Client: What surface does this minibinder cover on the Enterococcus RNA polymerase sigma-70 factor?

The target sequence is: MEANVKVIIERLTAKDFTGLELLIEHFSFNILSAIHQILNRPEDKSLVDDVANESFYKIWKNISRYDETKAAFSTWTSTIAKRTALDYKKKNIKQQQLVPLEEKQAELVAQETVLFEQEGFMSLIDQLSEEDQLIFLSYYYYNDAPKEIAENLNLSTDIIYNRLSRGKKKLKEQLLKGVERK

The starting binder is: VSEEERVEEVLGLLDRARRRRQRSRRGEPPTIRERWVDRFFVRLAIRLARHFPGNPEVRRALRRL

Consultant: It covers a mostly helical surface where the target's hydrophobic F17, L20, I24, F56, Y57 and W60 lie among acidic residues, beside a patch around L134 and L153. The binder's second helix makes most of the contacts, helped by its first. All structures and binding effects here are inferred by computation, not measured.

Client: Does the first candidate, I32T, L44A and L48R, make the binder weaker?

Consultant: Yes, it is predicted to be weaker. In the starting design, our reference, these second-helix residues cover target L134, L20 and Y57, respectively. The candidate has no reliable pose, so lost hydrophobic contact is only an inference.

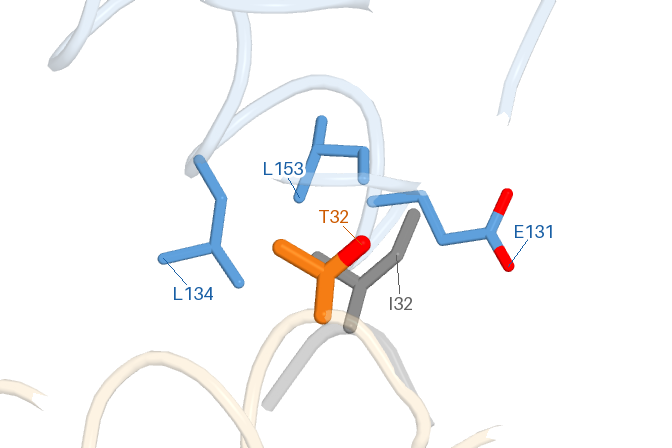
I32T overlaid on the reference pose near target E131, L134 and L153, with the old side chain gray, the new orange and target residues blue. Here and below, any dashes link polar atoms that lie close in one sampled model; the text counts only contacts that most of the models share.

Client: Does L13R, R39V and L44G outperform the reference?

Consultant: No, it is predicted to underperform badly. It gives up leucines against target F17 and L20, plus a salt bridge to target D144. Glycine may also loosen the helix, though the new contacts are uncertain.

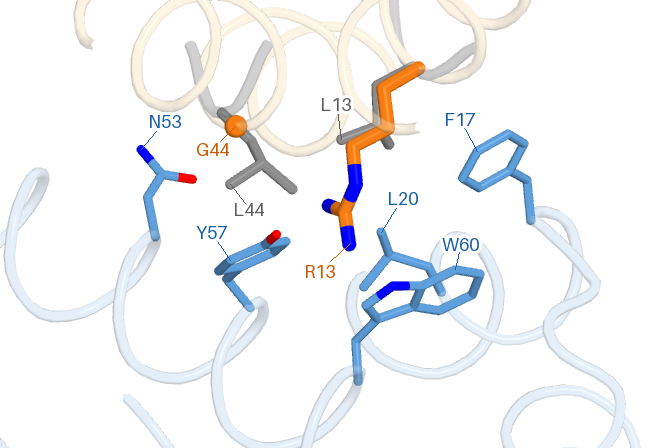
L13R and L44G overlaid on the reference pose near target F17, L20 and N53.

Client: Is E9D, R35P and L44A an upgrade?

Consultant: No, a large predicted downgrade, with no dependable placement. Binder E9 originally hydrogen-bonds to target W60, and binder R35 to the target's N152 backbone. Aspartate may fall short, proline may distort the helix, and alanine offers less packing surface.

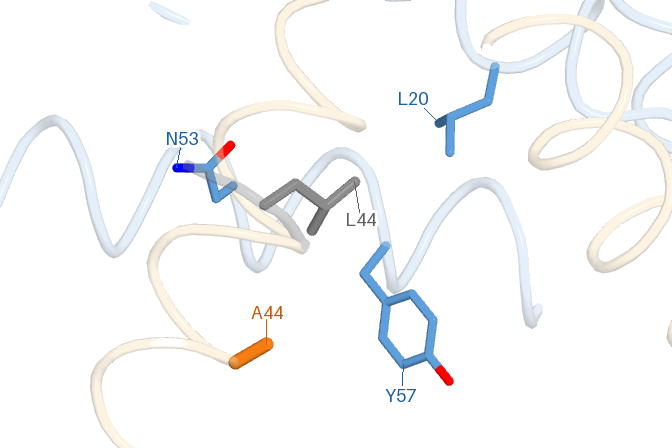
L44A overlaid on the reference pose near target L20, N53 and Y57.

Client: Tell me whether L13M, F41Q and L44I affects binding.

Consultant: It seems to: predicted binding weakens sharply. Binder F41 normally rests against target L20, E21 and I24, a largely greasy site that glutamine probably suits poorly. Without a trustworthy pose, the two subtler mutations remain suspects too.

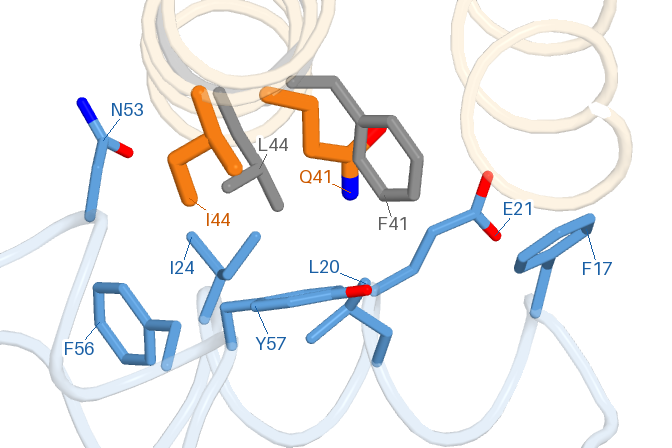
L44I and F41Q overlaid on the reference pose near target L20, I24 and F56.

Client: Is E9L, L13D and R20K beneficial, detrimental or neutral?

Consultant: Strongly detrimental, by prediction. Aspartate puts a charge where binder L13 meets target F17, and leucine cannot reproduce binder E9's salt bridge to target K61. Either could hurt, but the new arrangement is unresolved.

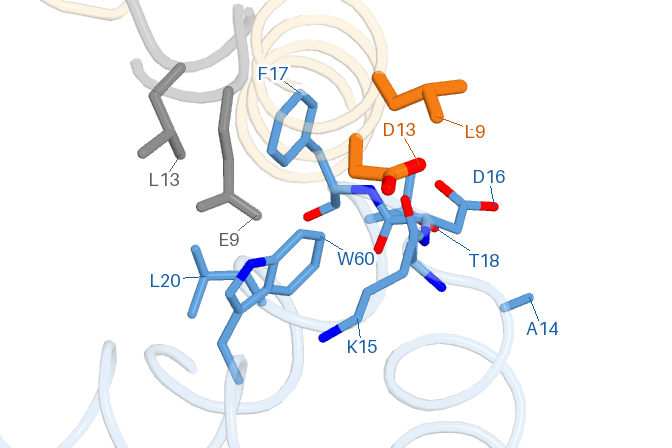
E9L and L13D overlaid on the reference pose near target F17 and W60.

Client: Does L13K, F41Y and R47A compromise recognition?

Consultant: Yes, predicted recognition suffers severely, and no clear pose emerges. Binder position 13 again becomes charged, while alanine cannot make binder R47's salt bridges to target D50 and E54.

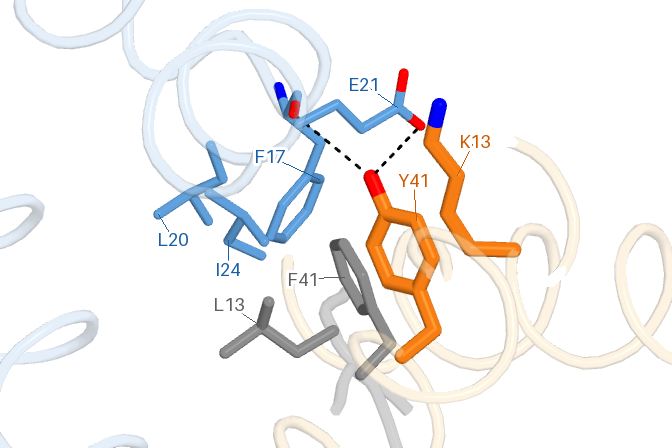
F41Y and L13K with target F17, L20, E21 and I24.

Client: Does R35S, F41Y and R43E weaken binding?

Consultant: Yes, modelled binding is far weaker. Binder R43 pairs with target D49, which glutamate would probably repel. Tyrosine's hydroxyl may also sit poorly near target L20 and I24, although the pose is too uncertain to tell.

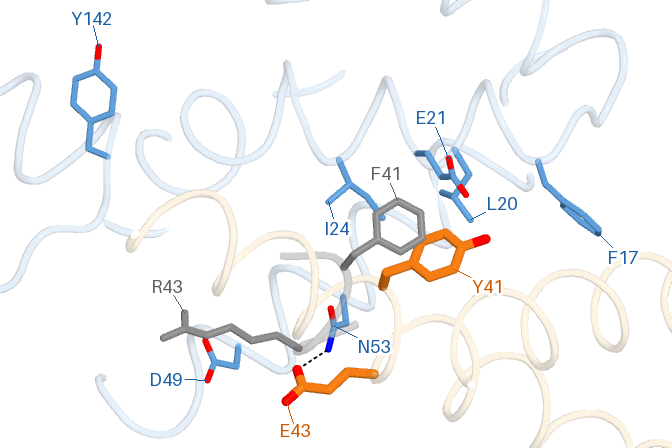
F41Y and R43E with target L20, I24 and D49.

Client: Does R16W, F40A and F41P outperform the reference?

Consultant: No, it is expected to fall far behind, and its placement is unreliable. Both binder phenylalanines contact target I24 in the reference. Removing their rings and putting proline in the helix plausibly dismantles the hydrophobic center.

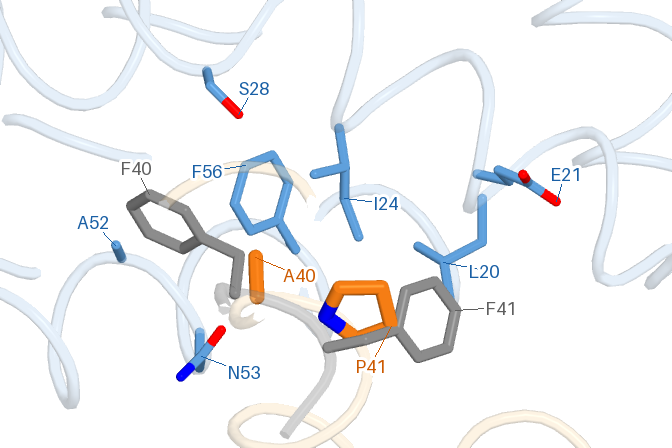
F40A and F41P with target L20, I24 and F56.

Client: Is R16F, L48F and H51D an upgrade?

Consultant: Yes, a large predicted upgrade, and it becomes the reference. Binder F16 gives up arginine's salt bridge to target E21 but lies against target F17, T18 and E21. Binder F48 reaches target W60 as well as Y57, and binder D51 hydrogen-bonds to that tyrosine, where histidine had no lasting contact. Broader aromatic packing may help, but no mutation earns the credit alone.

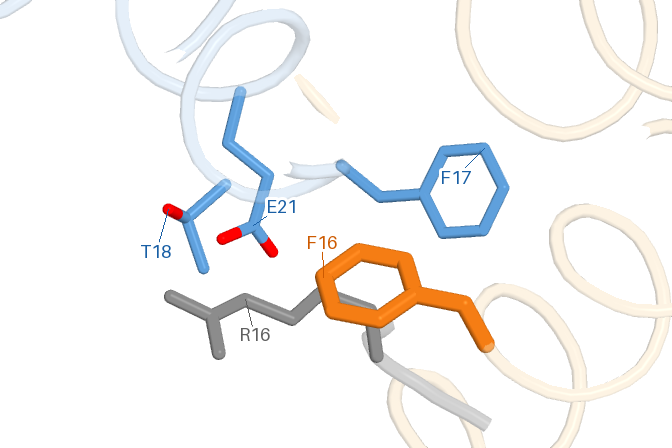
R16F with target F17, T18 and E21.

Client: Tell me whether T31S, I32G and R33E affects binding.

Consultant: It seems to: computed binding drops steeply. Binder positions 32 and 33 lose light contacts with target L134 and E25, and the binder shifts. Those contacts hardly explain so large a drop; glycine's flexibility or glutamate's charge near an acidic surface may contribute.

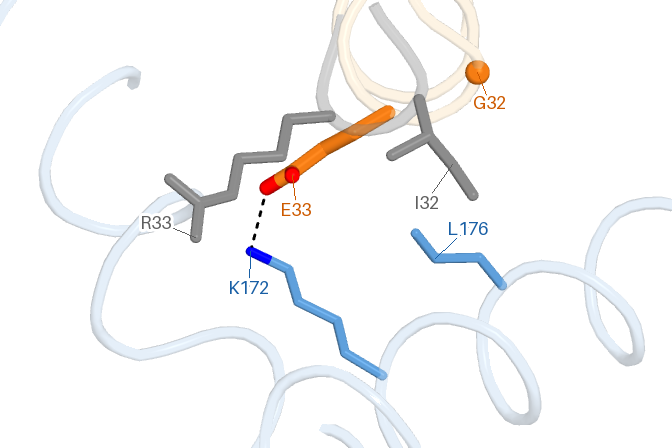
I32G and R33E near target K172 and L176, with the reference overlaid on the new pose.

Client: Which label fits R23A, R33L and F40Y: beneficial, detrimental or neutral?

Consultant: Detrimental, in the prediction. Binder Y40 keeps target I24 and gains Y142, but leaves D49, A52, N53 and F56 as the pose moves. Removing two binder arginines near target E21 and E25 may also reduce electrostatic attraction.

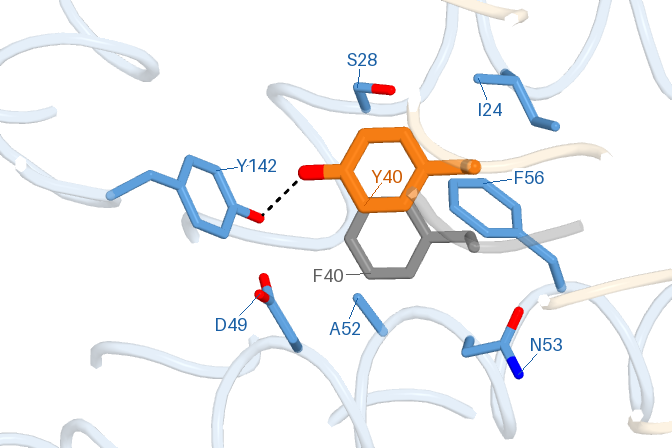
F40Y with target I24, F56 and Y142.

Client: Does F16H, F40I and R47E compromise recognition?

Consultant: Yes, modelled recognition is much poorer. Binder H16 gains a hydrogen bond to target E21 but loses T18, and binder I40 retains only target I24 and F56. Binder E47 loses arginine's hold on target E54 and Y57, plausibly through charge repulsion.

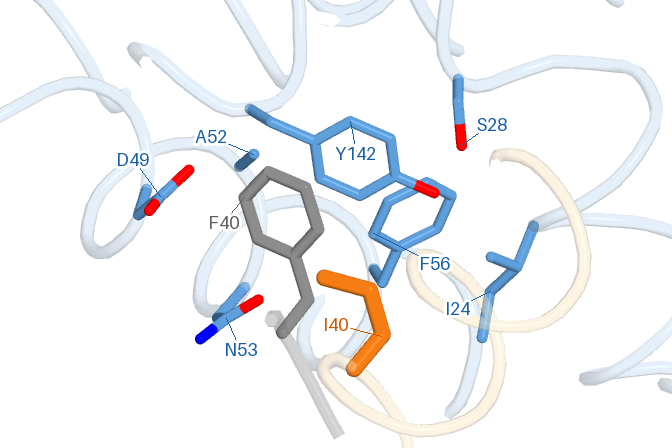
F40I with target I24, A52 and F56.

Client: Does G12V, I32M and R47Y make a weaker binder?

Consultant: Yes, it is predicted to be weaker. Binder V12 settles against target F17, binder M32 reaches target E131, L153 and L155, and binder Y47 trades a salt bridge for hydrogen bonds to target E54 and Y88. These contacts don't explain the decline, though losses elsewhere, including binder R39's bridge to target D49, might.

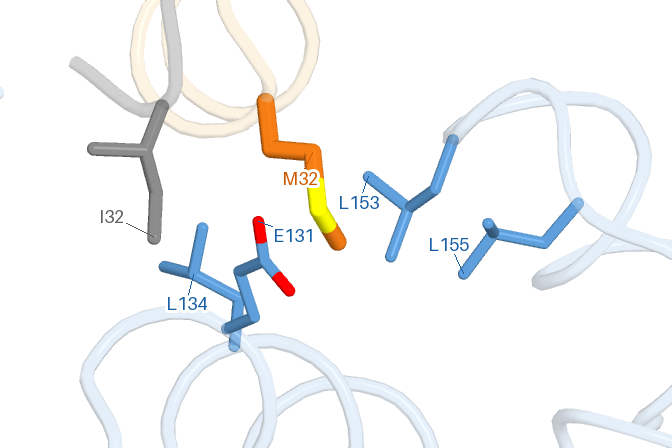
I32M near target E131, L153 and L155, with the reference overlaid on the new pose.

Client: Does E9F, R47H and F48Y outperform the reference?

Consultant: No, it underperforms in the prediction. Binder F9 touches more hydrophobic surface but loses the hydrogen bond to target W60. Binder H47 lacks the salt bridge to target E54, and binder Y48 exchanges target W60 for E54. The binder also moves, obscuring the cause.

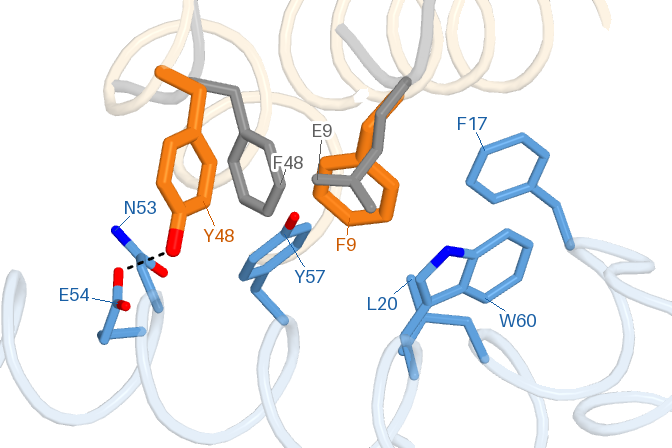
E9F and F48Y near target E54, Y57 and W60, with the reference overlaid on the new pose.

Client: Is R20I, R23Q and R35L an upgrade?

Consultant: No, a steep computed downgrade. Binder R20's salt bridge to target E21 disappears, and none of the replacements makes a lasting contact. Shedding three positive charges probably suits this acidic surface poorly.

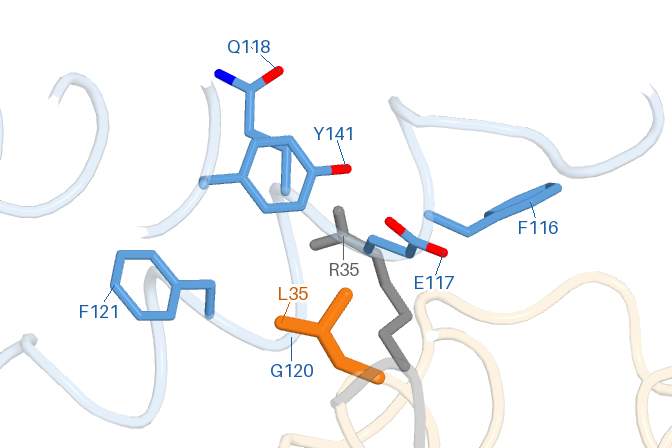
R35L near target F116, F121 and Y141, with the reference overlaid on the new pose.

Client: Tell me whether R20H, R33A and R43A affects binding.

Consultant: It seems to: expected binding weakens greatly. Binder H20 hydrogen-bonds to target E21 instead of forming a salt bridge, and binder A43 loses the bridge to target D50. Binder A33 finds target M122, I125 and Q133, apparently without compensating.

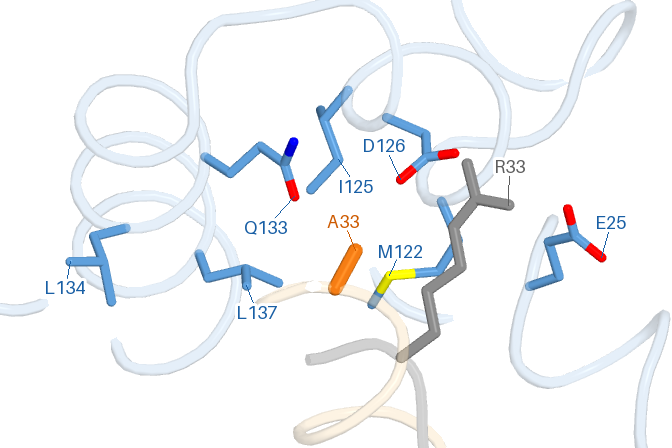
R33A with target E25, M122, I125 and Q133.

Client: Choose a label for F40M, R47Y and F48I: beneficial, detrimental or neutral.

Consultant: Strongly beneficial, as modelled, so it becomes the reference. Binder M40 lies against target I24 and Y142, and binder I48 keeps target Y57 but releases W60. Binder Y47 replaces a salt bridge with packing along target D50, N53 and E54 and hydrogen bonds to E54 and Y88. The pose shifts, bringing binder I32 against target E131 and L155. Since R47Y also appears in a weaker candidate, the combination may be what matters.

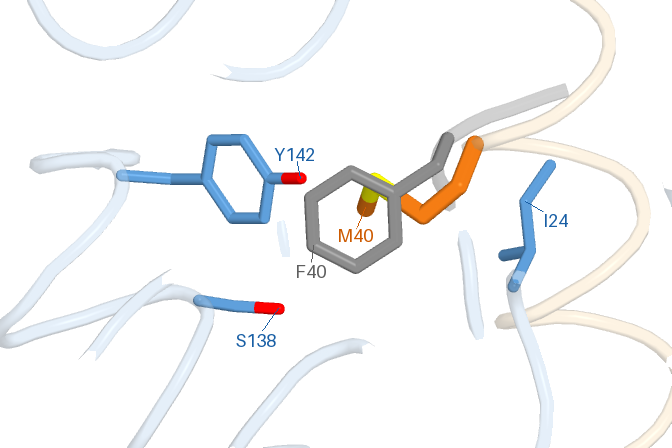
F40M near target I24, S138 and Y142, with the previous reference overlaid on the new pose.

Client: Which design is best overall?

Consultant: That one, with far better predicted binding than the start. It carries R16F, F40M, R47Y, L48I and H51D: VSEEERVEEVLGLLDFARRRRQRSRRGEPPTIRERWVDRMFVRLAIYIARDFPGNPEVRRALRRL

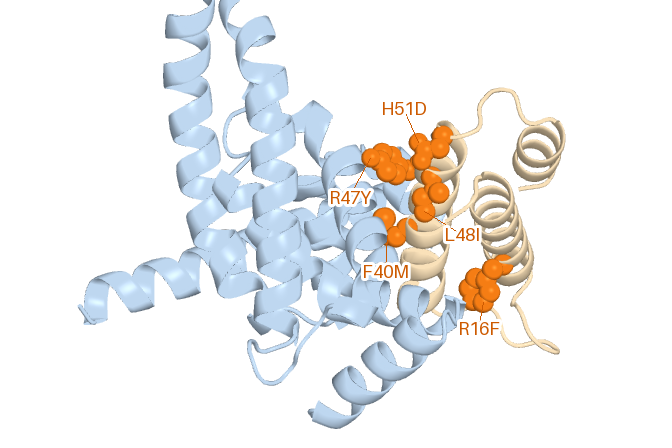
The final complex, with the target pale blue, the binder pale orange and side chains that differ from the start as orange spheres.

Client: What does this target want from a binder?

Consultant: The predictions favor a hydrophobic center with positive charge around it, though grouped mutations leave individual preferences tentative. On the binder's first helix, L13 and aromatic F16 cover target F17, while binder E9 hydrogen-bonds to target W60. On the second, binder M40, F41 and L44 cover the target's L20, I24 and F56 patch. Binder I32 and W36 supply bulk near target L153, binder I48 meets target Y57, and binder Y47 combines packing with hydrogen bonding. Around these, binder arginines 20, 33 and 43 pair with target acids including E21, E25 and D49.

The predictions disfavor combinations that strip or reverse those charges, put a charge at binder position 13, make 41 more polar, shrink 32 or 44, or place glycine or proline in the second helix.